# A nanobody against a streptococcal BglG-family antiterminator

A loop phenylalanine, flanked by backbone hydrogen-bonding groups and a helix bearing valines and aspartates, marks this site on the transcriptional antiterminator of the Streptococcus lichenan operon. Nothing here has been assayed: the structures and all effects on binding are computed.

The target, possibly one domain of the protein: MIGYYEINDEKLKGIDFIVSSIDLSNLIFNIPVFTVSVFLTDEELQEIKHGISHLNTSTSLRKMEDETSELSVREVFDDYFSKEAFFILSNVSKDEVLRKLVKSISKHENDQFEKRMLDMMKQREAMSSIVFGEHIAVPHPMKVVGSKHHFAVALIQDELLWDDQYPSIKIVFLMSMSIHENDGLPELTSAIVDLVDEPDLQEQMLACQSFEEFRTLFFKIKER

The starting nanobody: DVQLVESGGGSVQAGGSLRLSCAASGKIRSSYAMGWFRQAPGKEREGVAAGDRFQQYTYYADSVKGRFTVSLDNAENTVYLQMNSLKPEDTALYYCAAVRNFLYLDIGPNDVAYWGQGTQVTVSS

Backbone model:
Amino acid sequence: MIGYYEINDEKLKGIDFIVSSIDLSNLIFNIPVFTVSVFLTDEELQEIKHGISHLNTSTSLRKMEDETSELSVREVFDDYFSKEAFFILSNVSKDEVLRKLVKSISKHENDQFEKRMLDMMKQREAMSSIVFGEHIAVPHPMKVVGSKHHFAVALIQDELLWDDQYPSIKIVFLMSMSIHENDGLPELTSAIVDLVDEPDLQEQMLACQSFEEFRTLFFKIKER
Amino acid sequence: DVQLVESGGGSVQAGGSLRLSCAASGKIRSSYAMGWFRQAPGKEREGVAAGDRFQQYTYYADSVKGRFTVSLDNAENTVYLQMNSLKPEDTALYYCAAVRNFLYLDIGPNDVAYWGQGTQVTVSS
């Protein structure tokens, strides 16, 4: 048992997962955190059991990959993005976009995936904004829901009202994380945020008519 | 091509306060966090506090939580560290840092893209 004010990298060494009644998602990203009620429910217990079933394999692979070279965006993009999870939309609401994107990555997930994803994304956004710059939203869940990493993309041809602060979202990157298999995920997330610095690329992406055009432009964000 | 310049260090008695500033010259990627490391004599350099420029994520070392606050002024390209209730254990050389990829909050020296030269903070008992 580690107190909230005692969490640091040395105390987390060798720990495969955390169960906490305090939301630690802003403090800990490299191991699973299960946020639970003060009294552990049967549902929370089953979530912990499910989440830990993959840890031994994931932990070993992560250690080996950390000792190798970092992977480029080009090497990993197709593992996490797909044509089936890419949309060019207009005249849609925030709720409609989010539901469409979550559904696009749900094919091989359990029956509760869509509901849990939407719920966990709502909880995450309640903590702080998920908008980068003025026009790019990156909705993601507060804790792991899916069995593998996925991204889903919507390019908005008009303006999407996200909230009072962000009346004109134009690109939505929905991110679903898993507890394992993060090869190149840091490079992809870094590129998404760095897209804020590239207004010309943003404009070109919004003119795309296909996933292949979008894919080619995405590679240019980190251009070597 | 990015330079980080710290200021605001000095000497103070235990229980006192100091505010460190770090101005960045040049372009820092939007995915980078800005923050502070420190190194006490005979110790390894350790992360103290960091935040992203979108104010979505923050990190604080356990030893400073509730006493130190990191903040960023994006218009001035400046990061601050407000240090309250200072203890002799806080005595160290404090470094400003730009840290790659703020979505991974395990802030270690190997993830730093740019370092400042350091500013001394001394807390007497």
């Amino acid at each position: 048992m580690i107190g909230y004010y005692e969490i640091n990298d040395e105390k987390l060494k060798g720990i495969d997962f955390i169960v906490s009644s305090i939301d630690l998602s802003n403090l800990i990203f490299n191991i699973p955190v299960f946020t639970v009620s003060v009294f552990l429910t049967d549902e929370e217990l089953q979530e912990i059991k499910h989440g830990i079933s993959h840890l031994n394999t994931s932990t070993s692979l992560r250690k080996m990959e950390d000792e190798t070279s970092e992977l480029s965006v080009r090497e990993v993009f197709d593992d996490y993005f797909s044509k089936e999870a890419f949309f060019i939309l207009s005249n849609v609401s925030k709720d409609e976009v989010l539901r469409k994107l979550v559904k696009s990555i749900s094919k091989h997930e359990n029956d509760q995936f869509e509901k849990r994803m939407l719920d966990m994304m709502k909880q995450r956004e309640a903590m702080s904004s998920i908008v980068f710059g003025e026009h790019i939203a990156v909705p993601h869940p507060m804790k792991v829901v899916g069995s593998k990493h996925h991204f889903a993309v919507a390019l908005i041809q008009d303006e999407l009202l996200w909230d009072d602060q962000y009346p004109s979202i134009k690109i939505v990157f929905l991110m679903s994380m898993s507890i394992h298999e993060n090869d190149g995920l840091p490079e992809l997330t870094s590129a998404i945020v760095d897209l804020v610095d590239e207004p010309d690329l943003q404009e070109q992406m919004l003119a795309c008519q296909s996933f292949e055009e979008f894919r080619t432009l995405f590679f240019k964000i980190k251009e070597r | 091509d990015v330079q980080l310049v710290e200021s605001g260090g000095g000497s103070v008695q235990a229980g006192g306060s100091l505010r460190l500033s770090c101005a960045a010259s040049g372009k820092i990627r939007s995915s980078y966090a800005m923050g502070w490391f420190r190194q006490a004599p005979g110790k390894e350099r350790e992360g103290v506090a960091a935040g992203d420029r979108f104010q979505q994520y923050t990190y604080y070392a356990d030893s400073v939580k509730g006493r130190f606050t990191v903040s960023l002024d994006n218009a001035e390209n400046t990061v601050y560290l407000q240090m309250n209730s200072l203890k002799p254990e806080d005595t160290a050389l404090y470094y400003c840092a730009a840290v790659r990829n703020f979505l991974y909050l395990d802030i270690g020296p190997n993830d730093v893209a740019y370092w400042g030269q350091g500013t001394q903070v001394t807390v007497s008992s």

Numbering runs sequentially along each chain, not by an antibody scheme. That phenylalanine is target F132, and binder F54 and F102 pack against both it and target V193. Binder R29 and R53 form salt bridges with target D194 and D197, respectively.

## 1. Q56E and L105I

The call for Q56E with L105I is that predicted binding falls sharply. In CDR2, Q56 hydrogen-bonds to the backbone of target S129 and V131, while L105 in CDR3 has no steady contact. The variant has no reliable pose. Glutamate cannot donate hydrogen bonds as an amide does, a plausible but unisolated cause.

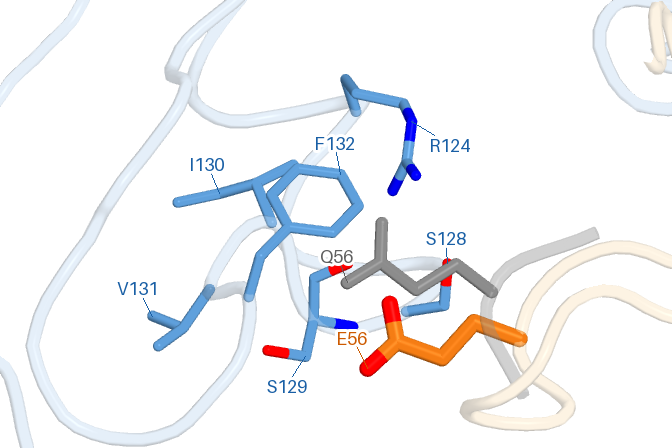
Q56E overlaid on the earlier pose near target S129, V131 and F132, with the old side chain gray, the new orange and target residues blue. Each close-up shows one of several predicted models, with close polar atoms joined by dashes; the text counts only contacts that most of the models share.

## 2. Y57R, T58Y and N101Y

With Y57R, T58Y and N101Y installed, the nanobody is predicted to be a far inferior binder. In the current lead, Y57 in CDR2 hydrogen-bonds to target H140, N101 in CDR3 bonds to the backbone of target P186, and T58 has no stable partner. The variant cannot be placed confidently, and blame cannot be apportioned.

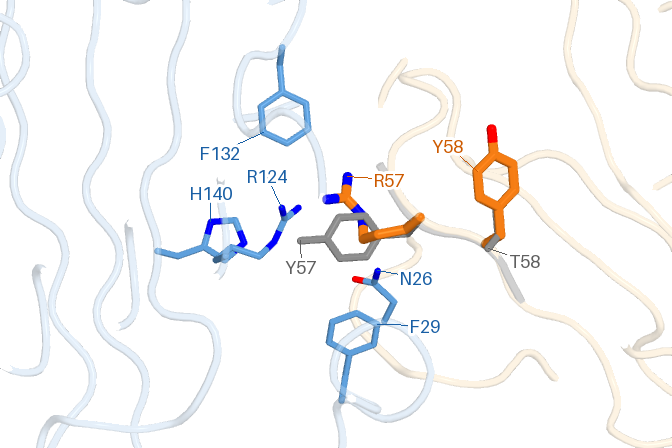
Y57R and T58Y overlaid near target R124, F132 and H140.

## 3. N101Q, Y104K and D106Y

N101Q, Y104K and D106Y versus the current lead: about equivalent in modelled binding. The pose shifts, and Q101 packs against target P186 and hydrogen-bonds to target E70. K104 gives up the tyrosine's contact with P186, and binder position 106 stays disengaged. Gains and losses may cancel, and the starting design stays.

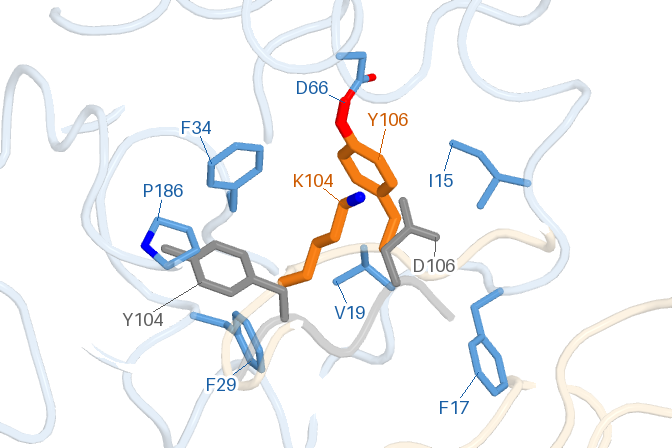
D106Y and Y104K with target F29, F34 and P186.

## 4. S31T, N101Q and D106K

Given S31T, N101Q and D106K, affinity is expected to decrease greatly. S31 in CDR1 sits against target S190 and V193 and hydrogen-bonds to D194. No convincing pose remains. Since N101Q was tolerated in the previous combination, crowding by threonine's methyl or the charge reversal at 106 is more suspect.

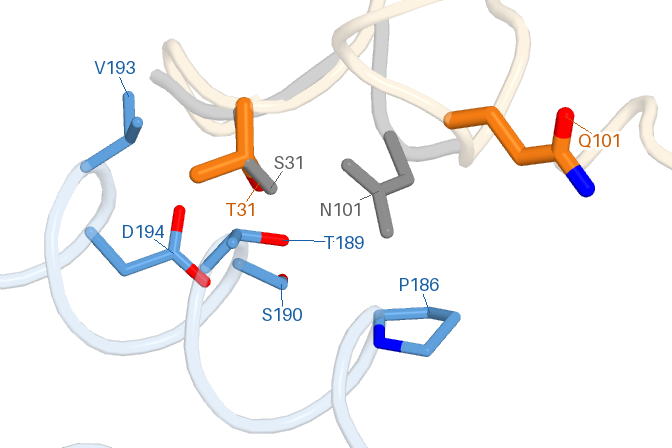
S31T and N101Q overlaid near target P186, S190, V193 and D194.

## 5. Y104G

For Y104G, the call is that predicted binding goes down. Glycine removes the ring that rests on target P186, and the pose becomes uncertain. Lysine lost that contact in variant 3 without a net penalty, so added CDR3 flexibility may contribute here.

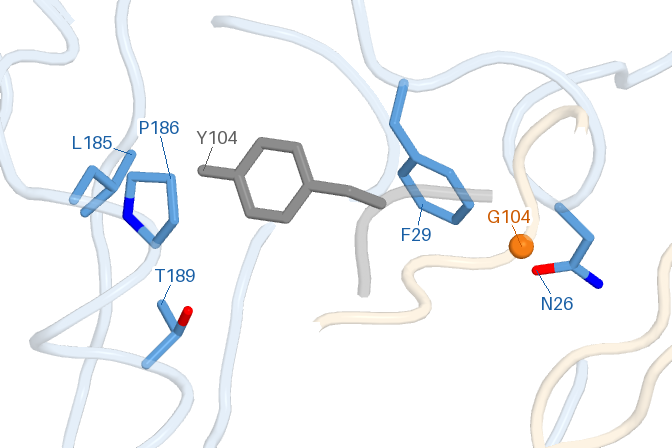
Y104G overlaid near target L185, P186 and T189.

## 6. Q56N

With Q56N installed, the nanobody is predicted to be a superior binder. The shorter amide keeps the bonds to target S128, S129 and V131, and its backbone gains one to target R124. It leaves target F132, but in the shifted pose binder Y57 packs against F132 and R124, and binder F54 reaches target G133. Losing a methylene apparently lets CDR2 settle closer. This becomes the current lead.

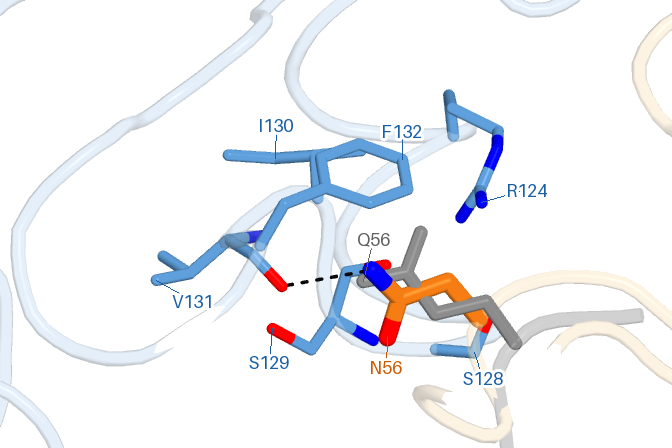
Q56N with target R124, S128, S129 and V131.

## 7. S30Y and N56S

S30Y and N56S versus the current lead: far weaker, by prediction. S30 in CDR1 hydrogen-bonds to target D197, and N56 holds the target loop. The variant finds no dependable pose. Tyrosine may be too bulky beside the helix, serine too short for the loop, or both.

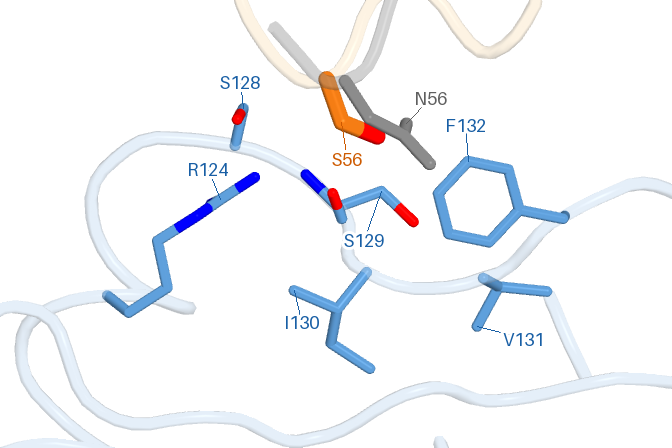
N56S overlaid near target S128, S129 and V131.

## 8. D52L

With D52L, affinity is expected to drop steeply. D52 in CDR2 only grazes target F132, yet the leucine variant cannot be positioned reliably. The contacts do not explain this; perhaps the aspartate supports the shape of its own loop.

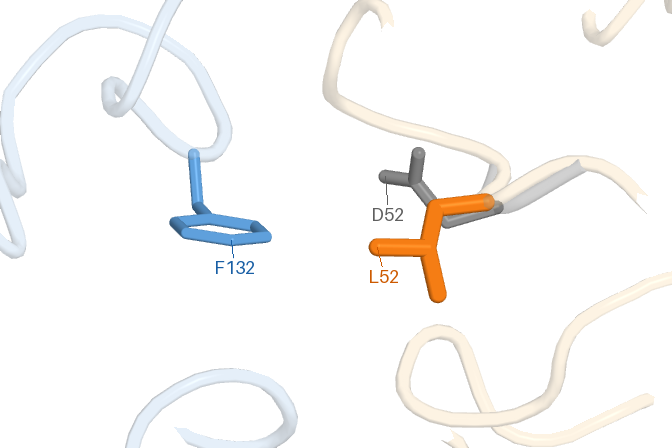
D52L overlaid beside target F132.

## 9. S30A and L105Q

The call for S30A with L105Q is that predicted binding is essentially flat. Alanine loses the hydroxyl bond to target D197, but packs against V193 and bonds through its backbone to D194 and D197. As the pose shifts, binder R53 gains a salt bridge to D197, and binder N101 a hydrogen bond to target S190. Q105, like the leucine, makes no lasting contact. Neither substitution is kept from this variant.

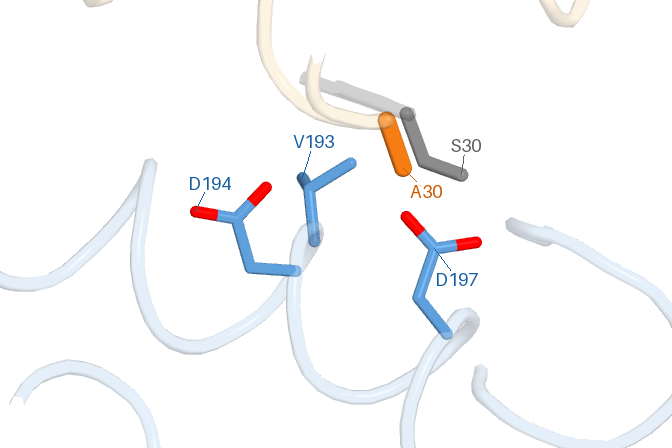
S30A with target V193, D194 and D197.

## 10. Y57E

With Y57E installed, the nanobody is modelled as a far inferior binder. Y57 lies against target R124, F132 and H140 and hydrogen-bonds to the histidine. Glutamate yields no trustworthy pose despite the nearby arginine, suggesting that charge cannot replace the ring's packing and reach.

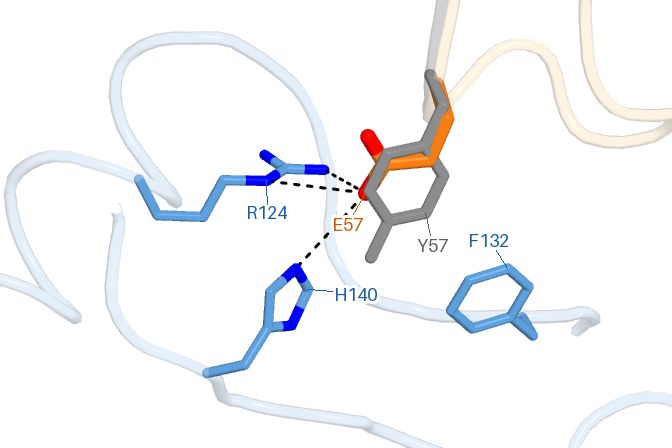
Y57E overlaid near target R124, F132 and H140.

## 11. F54W, L105Q and D111N

F54W, L105Q and D111N versus the current lead: stronger in predicted binding. W54 in CDR2 touches the same target residues as the phenylalanine: F132, G133, V193 and V196. The pose adjusts, bringing binder N56 onto F132, while Y57 loses its packing against target H140 but keeps the hydrogen bond. Neither CDR3 substitution makes steady contact, so fuller coverage by the indole is the likeliest explanation, though it is not isolated. All three carry forward.

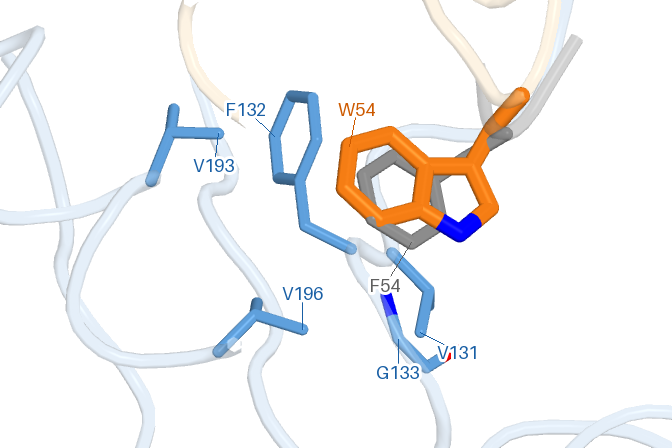
F54W with target F132, G133, V193 and V196.

## 12. Y57L and F102L

Given Y57L and F102L, affinity is expected to decrease sharply. Both rings pack against target F132; Y57 also bonds to target H140, and F102 in CDR3 meets target V193. With leucines, no credible pose emerges. Hydrophobicity alone seems insufficient at one or both positions.

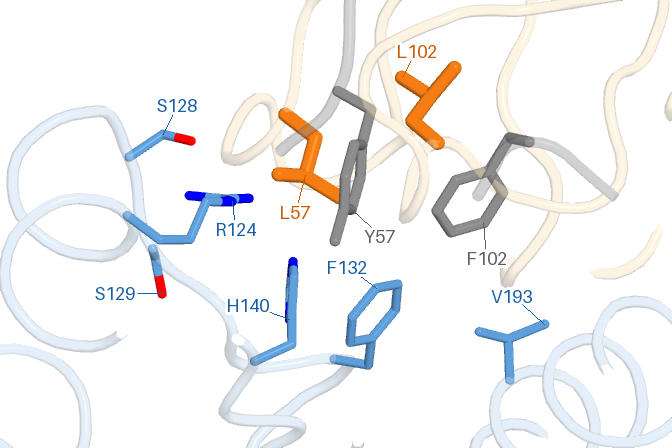
Y57L and F102L overlaid near target F132, H140 and V193.

## 13. S30A and Y104T

For S30A with Y104T, the call is that predicted binding rises. Y104 packs against target L185 and P186; threonine keeps L185 and instead contacts T189, adding a hydrogen bond. In the shifted pose, binder Q105 takes over P186. A30 stays on target V193 and trades its bonds to D197 for a backbone bond to D194. S30A brought no net gain in variant 9, which points toward T104, although the background differs. Both join the current lead.

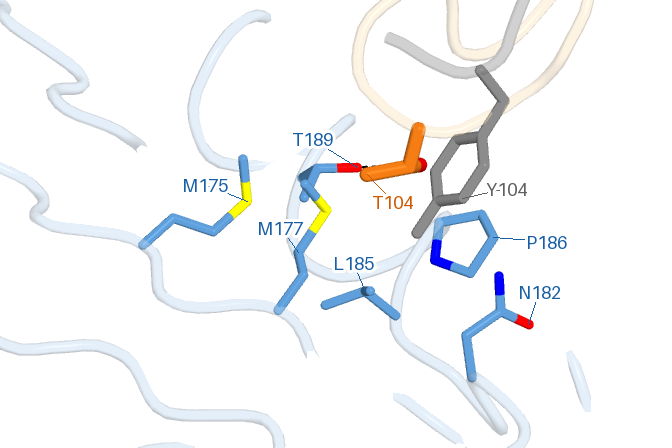
Y104T with target L185, P186 and T189.

## 14. Y57N and N101L

With Y57N and N101L installed, the nanobody is predicted to be a much poorer binder. Y57 spans target R124, F132 and H140, while N101 rests on target P186. The variant's placement is unresolved. Losing the tyrosine again is a likely cause, though the leucine may contribute, and both are discarded.

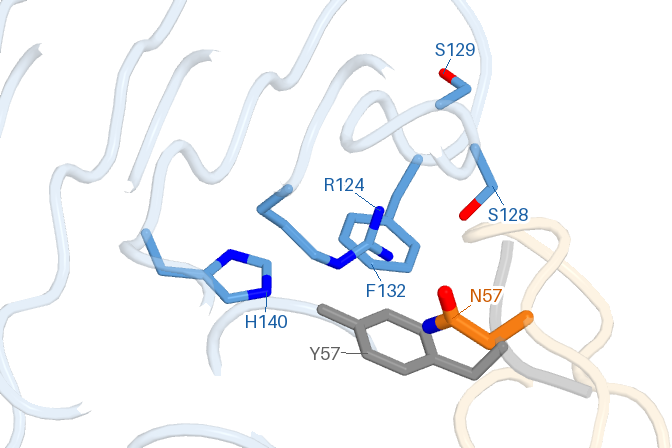
Y57N overlaid near target R124, F132 and H140.

## What this target wants

The best design is variant 13, carrying S30A, F54W, Q56N, Y104T, L105Q and D111N. It is predicted to bind far better than the start, through a confidently modelled interface.

Its sequence: DVQLVESGGGSVQAGGSLRLSCAASGKIRASYAMGWFRQAPGKEREGVAAGDRWQNYTYYADSVKGRFTVSLDNAENTVYLQMNSLKPEDTALYYCAAVRNFLTQDIGPNNVAYWGQGTQVTVSS

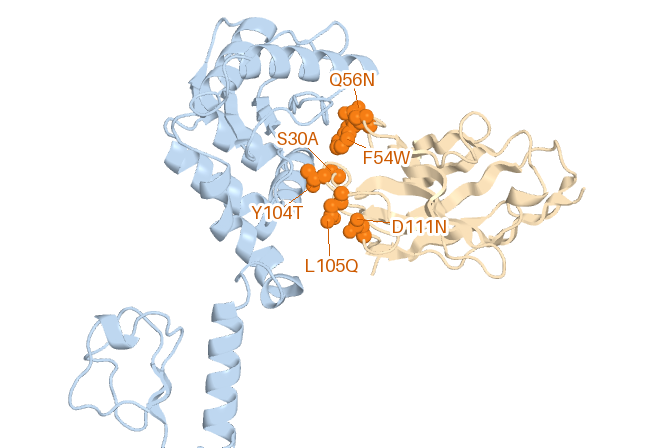
The final complex, with the target pale blue, the binder pale orange and side chains that differ from the start as orange spheres.

The predictions favor aromatic rings around target F132: tryptophan at binder position 54 and phenylalanine at 102, both also covering target V193, and tyrosine at 57, reaching target H140. They favor a short amide at 56 for the target loop's backbone and, less certainly, threonine at 104 against target T189. Binder R29, S31 and R53 supply polar partners for the helix aspartates, and a small residue suits position 30.

They disfavor leucine at 52, glycine at 104 and every tested variant that replaces Y57. Glutamate or serine at 56, tyrosine at 30, threonine at 31 and leucine at 102 also deserve caution, though each fares badly only in combinations that leave its own effect unknown.